Engineer: The surface our nanobody covers includes an early helix, the loop after it and the chain's far end, all in the C-terminal domain-containing protein annotated as adenylyltransferase AadA, from Pseudomonadota.

Target: MLTLARMWRTSTTGDFITKDAAATWAANQMPDQEAGTLIHAREAYLGKVRDDWGNRQSASERTATFLRQRVLELL

Starting nanobody: QVQLQESGGGLVQAGGSLRLSCAASGSISGIILWGWYRQAPGKEREFVATISIRGRLLYADSVKGRFTISRDNAKNTVYLQMNSLKPEDTAVYYCAVMQLLGDDFDYYEVYWGQGTQVTVSS

Co-folded model of the target and the binder:
């Protein structure tokens, strides 16, 4: 998810930024549910919460699908 | 794995033109975005222009209408045509590429050239 958010940022603005900054930028442009999943991934990346994706597979798949589509539209 | 070689930089008077080239070699399969970036002394590197694998163009506001990015796939080369140059365009110009290393966009690398100096005198 964070890698896709970085790709989306670079494909949109040309800038290369950190994974955590890209997640914040992307979440502001997503439906609330997918944005929440992306912010959880950001917090796990930063070590602020546990990386517990076992019960989140559907949510992570939906969020990754959204992000992948945004990147594909800009290629 | 991907090697980038910039050329075409130099000294030019304000109002002049330069064309930068960036030749890509090595394992170039999977490149989806080509870009030009620049860094002036004491400043952060800034975006100039990108071209995507499908030909989508993006420009920084400061260069729109003056700079044109283009790509020659047969030569694996991307160009930056810089017209109406200003002293503010003085910088080291870097070529960069984004290369996918998998099928799901889960992994990519960014490769950078060594840079070419552009100096615009007033």

Analyst: Structures and binding outcomes here are computational estimates, not measurements. With both chains numbered sequentially, the nanobody's CDR3 covers target T3, M7 and the helix around R68, while CDR1 and CDR2 meet target L75. Framework residues lie against the target's G14 and F16.

Engineer: What do Y107E and Y108F in CDR3 do?

Analyst: They are predicted to improve binding, giving us a new working design. F108 keeps the tyrosine's contacts with target T3 and M7 and adds R6. Position 107 still only grazes T3, but binder D106 gains a backbone hydrogen bond to it. Neither substitution can be credited alone.

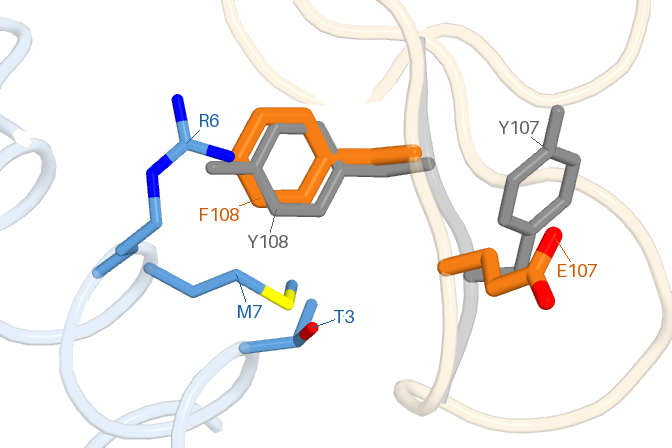
Y108F and Y107E near target T3, R6 and M7, with old side chains gray, new ones orange and target residues blue. The close-ups each come from a single predicted structure, whose polar contacts are dashed; the text counts only contacts that most of the models share.

Engineer: And F105Y, F108Y and V110D?

Analyst: Predicted affinity decreases, so we drop them. Y108 hydrogen-bonds to target R6, and D110 forms a salt bridge with it, but Y105 loses the phenylalanine's contacts with target L4, R68 and V71. The polar gains may not repay that lost packing.

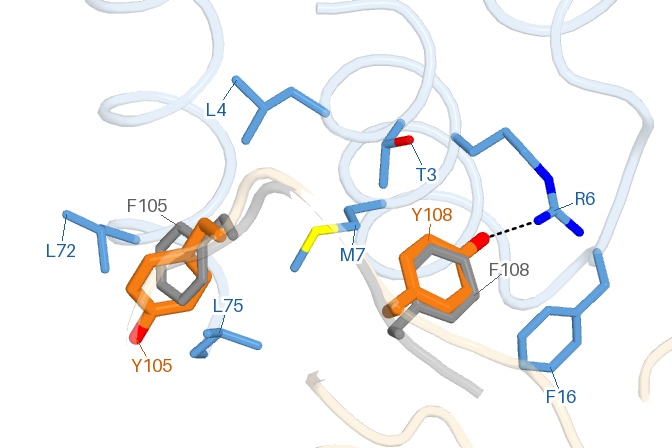
F105Y and F108Y with target residues including L4, R6, M7, L72 and L75.

Engineer: What about S52T in CDR2 with F108Y?

Analyst: Predicted binding is essentially unchanged, and the working design stays. T52 meets target L75 as serine did, and Y108 keeps T3, R6 and M7. Both small additions seem tolerated in this setting.

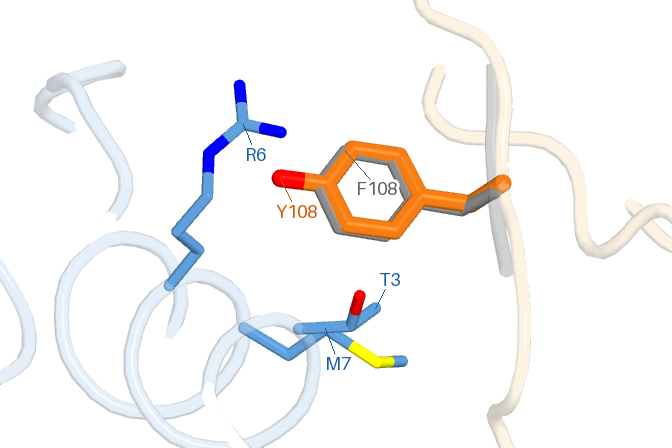
F108Y beside target T3, R6 and M7.

Engineer: Suppose CDR2 takes S52W, R54F and L58H.

Analyst: That variant badly underperforms in silico and is discarded. The old residues touched target L75 and T13, but the new complex cannot be placed reliably. Crowding by tryptophan at a serine's site is one possible cause.

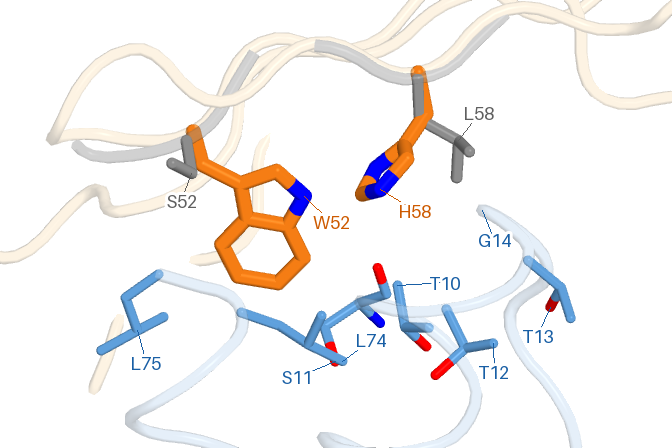
S52W and L58H with target T10 through G14, L74 and L75.

Engineer: How do R54K, M98F and L101I fare?

Analyst: Predicted binding is much stronger, and this becomes the working design. In CDR3, F98 keeps target M7 and T10 and also reaches F16, plausibly filling a hydrophobic patch better than methionine. K54 still meets target L75, and I101 has no steady contact.

Elsewhere, binder L33 gains target M7, and D104 and F108 gain backbone hydrogen bonds to R68 and T3, respectively. Binder L58, L100 and F105 lose packing against T13, M7 and L4, respectively. The credit belongs to the set.

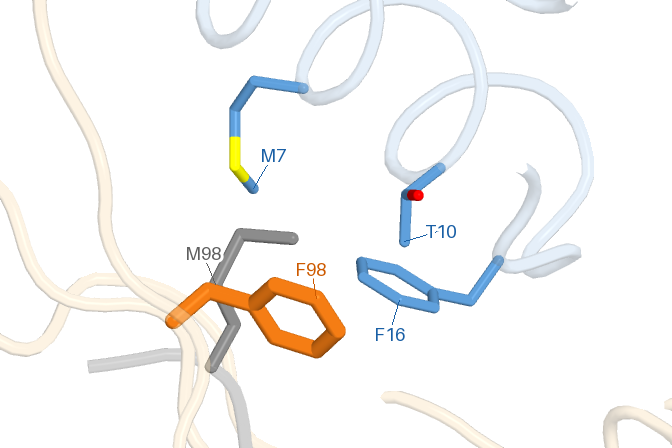
M98F with target M7, T10 and F16.

Engineer: What follows from F98M, E107Y and F108Y?

Analyst: Predicted affinity decreases sharply, so none is kept. M98 loses target F16, and Y107 loses the hydrogen bond that E107 makes to T3 in the working design. Y108 hydrogen-bonds to R6 but gives up L4 and its backbone bond to T3. Binder R56 and D104 also lose hydrogen bonds.

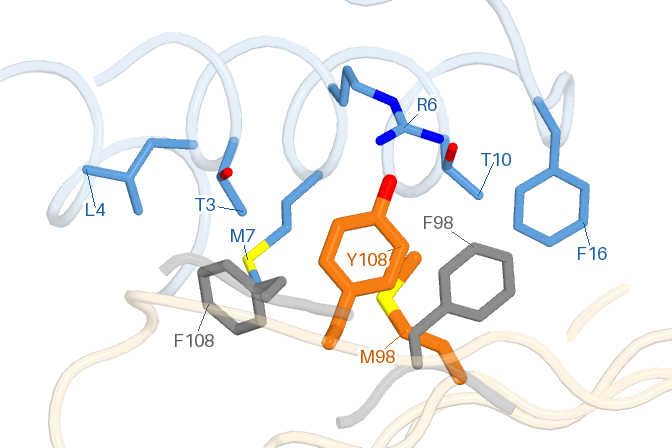
F108Y and F98M among target T3, L4, R6, M7, T10 and F16.

Engineer: Take I32L in CDR1, with K54L and R56V.

Analyst: These are predicted to impair binding severely, and we leave them out. L32 and L54 still contact target L75, and binder S52 gains a hydrogen bond to its backbone. However, V56 only brushes L74 and lacks arginine's hydrogen bond to the target's S11 backbone. Losing that long polar side chain is the likeliest cost.

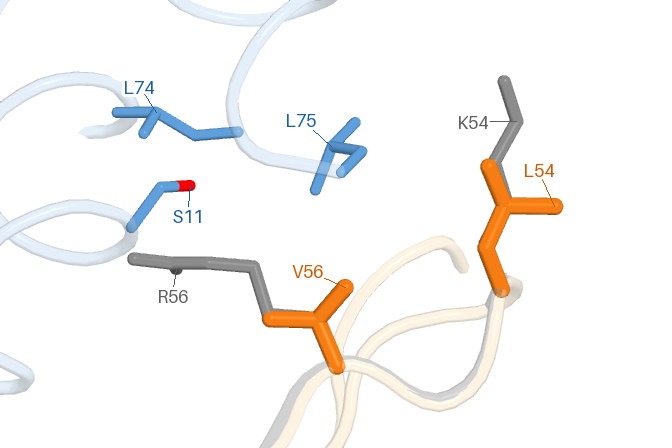
R56V and K54L near target S11, L74 and L75.

Engineer: What happens with L58I, F98Y and F105Y?

Analyst: Predicted binding is far weaker, and the working design stands. I58 settles against target T13, and Y98 retains M7, T10 and F16. Y105, though, loses its packing along R68, V71, L72 and L75, and binder F108 loses its bond to T3. A hydroxyl may be unwelcome on that largely greasy helix face.

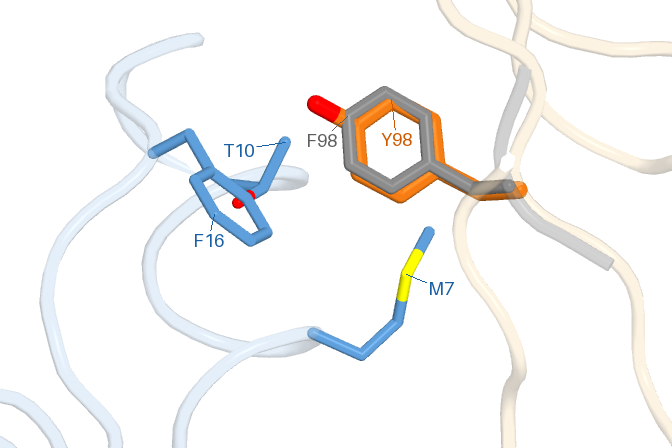
F98Y against target M7, T10 and F16.

Engineer: And L58E, F105Q and F108N together?

Analyst: They underperform heavily in silico and are rejected. No trustworthy arrangement emerges, so the new contacts are unknown. Polar amides probably substitute poorly for rings that covered target L4, M7, V71 and L72, though L58E may also contribute.

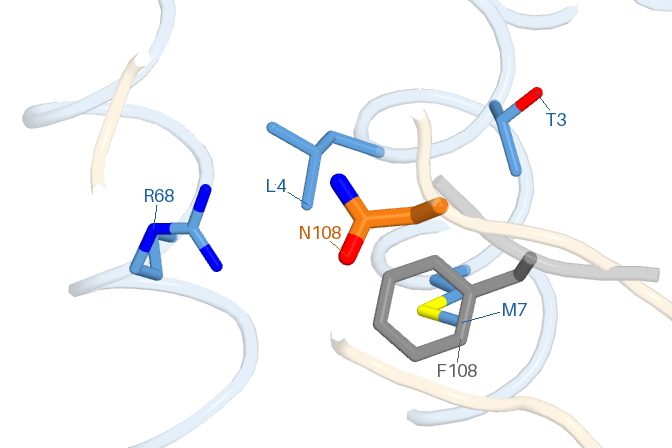
F108N with target T3, L4, M7 and R68.

Engineer: How about R56A with D106L?

Analyst: Predicted affinity falls steeply, and the pair is set aside. The binder's placement is uncertain. Alanine cannot supply arginine's bond to target S11, while leucine removes a negative charge that sat loosely near target R68. Either could matter.

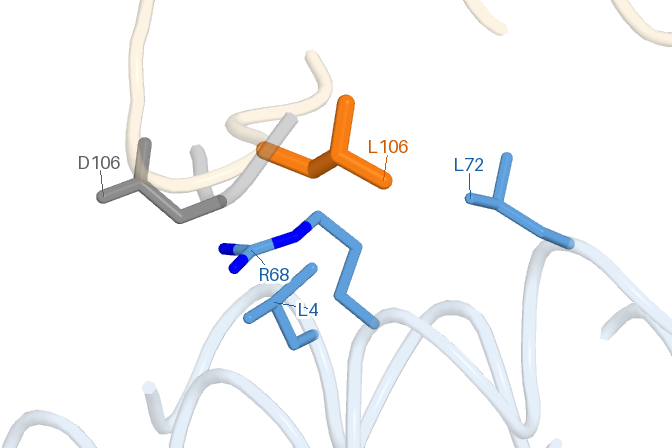
D106L near target L4, R68 and L72.

Engineer: What do F98V and F105S give?

Analyst: Much weaker predicted binding, so both phenylalanines stay. V98 keeps target M7 and F16 but loses T10. S105 hydrogen-bonds to R68 but abandons V71, L72 and L75. Binder D106 gains a salt bridge to R68, while D104 and F108 lose their backbone bonds. The new polar contacts apparently cannot make up for these losses.

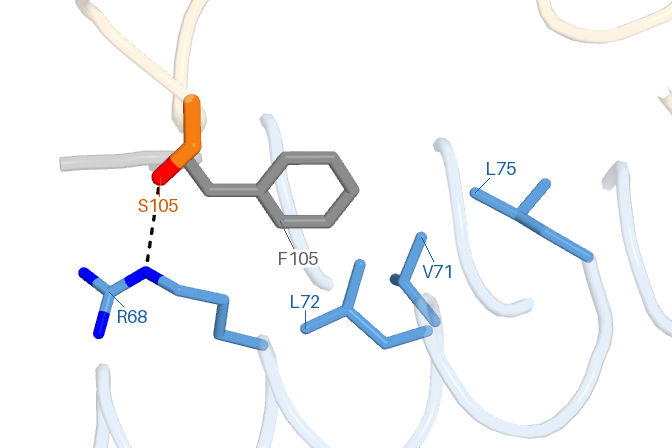
F105S beside target R68, V71, L72 and L75.

Engineer: Consider I32Q, L58Y and E107L.

Analyst: The variant does far worse in silico and is not adopted. Without a dependable modelled complex, I can only note that it removes a hydrophobic partner of target L75 and the side chain that bonded to T3, while adding bulk near T13.

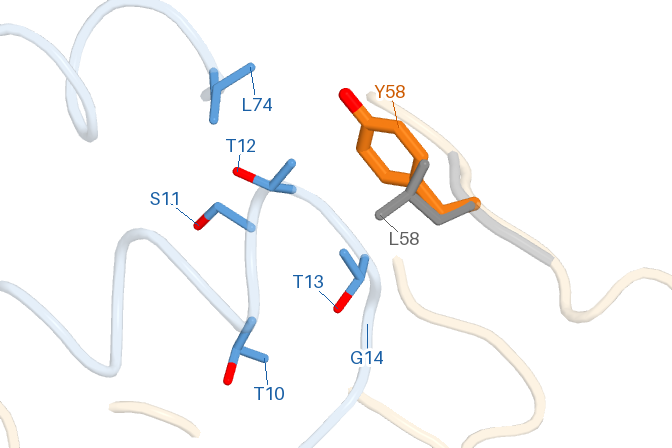
L58Y, with the variant laid onto the earlier design's pose, near target T10 through G14 and L74.

Engineer: And L58E paired with E107S?

Analyst: The pair is predicted to impair binding greatly, so the working design remains. Again, the docking is unresolved. L58 only skimmed target T10 through G14, so its contacts explain little. A charge there could be costly, as could shortening E107 beside target T3.

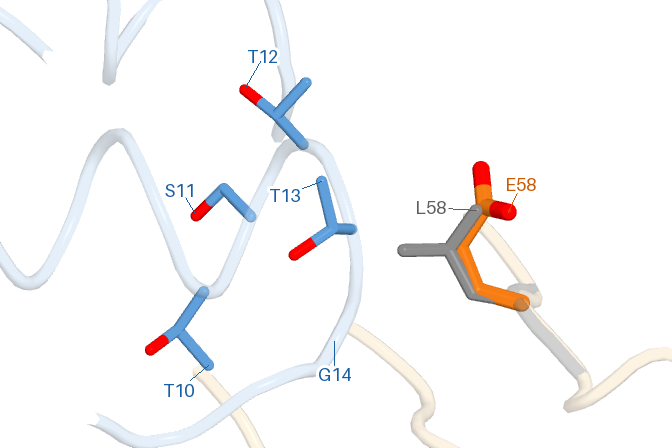
L58E, with the variant overlaid on the earlier design's pose, beside target T10 through G14.

Engineer: What of L58H with F108S?

Analyst: Predicted affinity decreases markedly, and we keep neither. There is no credible binding geometry to inspect. Serine is probably too small to cover target T3, L4 and M7 as the ring did, but L58H also appeared in an earlier variant with an uncertain placement.

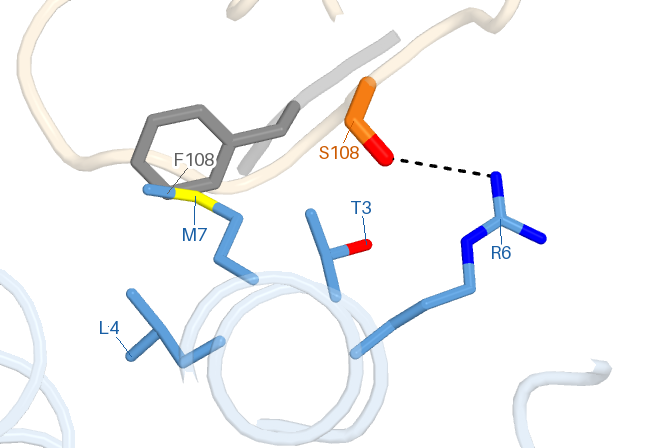
F108S with target T3, L4, R6 and M7.

Engineer: Suppose we make just F98M and F108Y.

Analyst: Predicted binding is far weaker even with E107 retained, so we discard this too. M98 loses target F16, and Y108 trades L4 and the backbone bond to T3 for contact with R6. Binder L33 and D104 lose their contacts with M7 and R68. Since F108Y seemed tolerated earlier, I suspect position 98, although the surrounding sequence differed then.

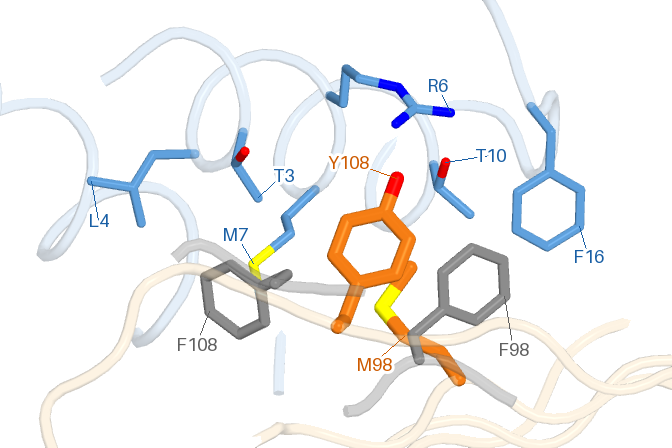
F108Y and F98M with target T3, L4, R6, M7, T10 and F16.

Engineer: How do I32V, L33N and F108G compare?

Analyst: They underperform by a wide margin in silico and are not carried forward. V32 still touches target L75, but N33 loses M7, and G108 barely reaches T3, L4 and M7. Binder F105 also loses V71 and L75, suggesting that the disruption spreads through CDR3.

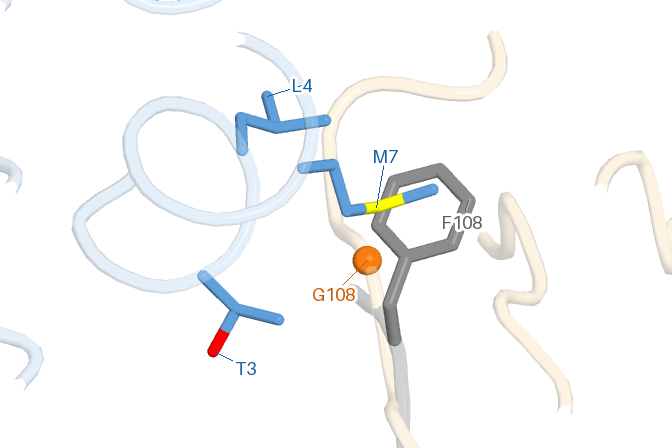
F108G near target T3, L4 and M7.

Engineer: Which design comes out best overall?

Analyst: The one carrying R54K, M98F, L101I, Y107E and Y108F. Its modelled interface is confident, and its predicted binding is much stronger than the starting nanobody's.

Final nanobody: QVQLQESGGGLVQAGGSLRLSCAASGSISGIILWGWYRQAPGKEREFVATISIKGRLLYADSVKGRFTISRDNAKNTVYLQMNSLKPEDTAVYYCAVFQLIGDDFDEFEVYWGQGTQVTVSS

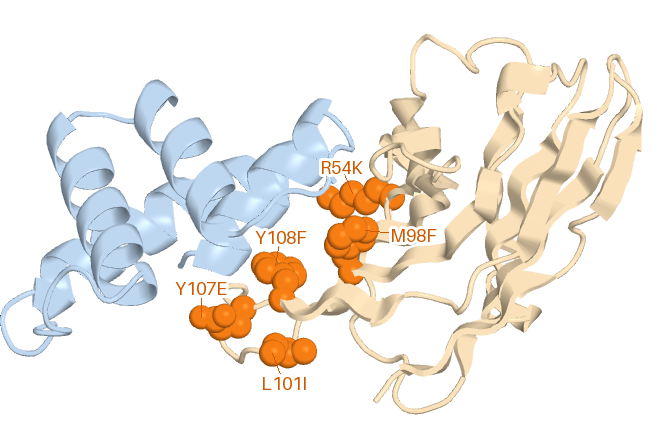
The whole final complex, with the target pale blue, the binder pale orange and side chains that differ from the start as orange spheres.

Engineer: So what does this target want from a binder?

Analyst: The predictions favor hydrophobic coverage by CDR3 phenylalanines: F98 over target M7, T10 and F16, F105 along R68, V71, L72 and L75, and F108 over T3, L4 and M7. Around them, binder I32 and L33 supply aliphatic contacts, and framework Y37, F47, V110 and W112 together cover the target's T13, G14 and F16.

The favored polar contacts are binder R56 to the target's S11 backbone, Y37 to the G14 backbone, E107 to T3, and the D104 and F108 backbones to R68 and T3.

Because substitutions came in groups, individual preferences remain inferences. Still, the predictions argue against shrinking those rings, adding a hydroxyl at 105, shortening R56 or replacing L58 without good reason. They also disfavor trading hydrophobic coverage for new hydrogen bonds or salt bridges to target R6 or R68.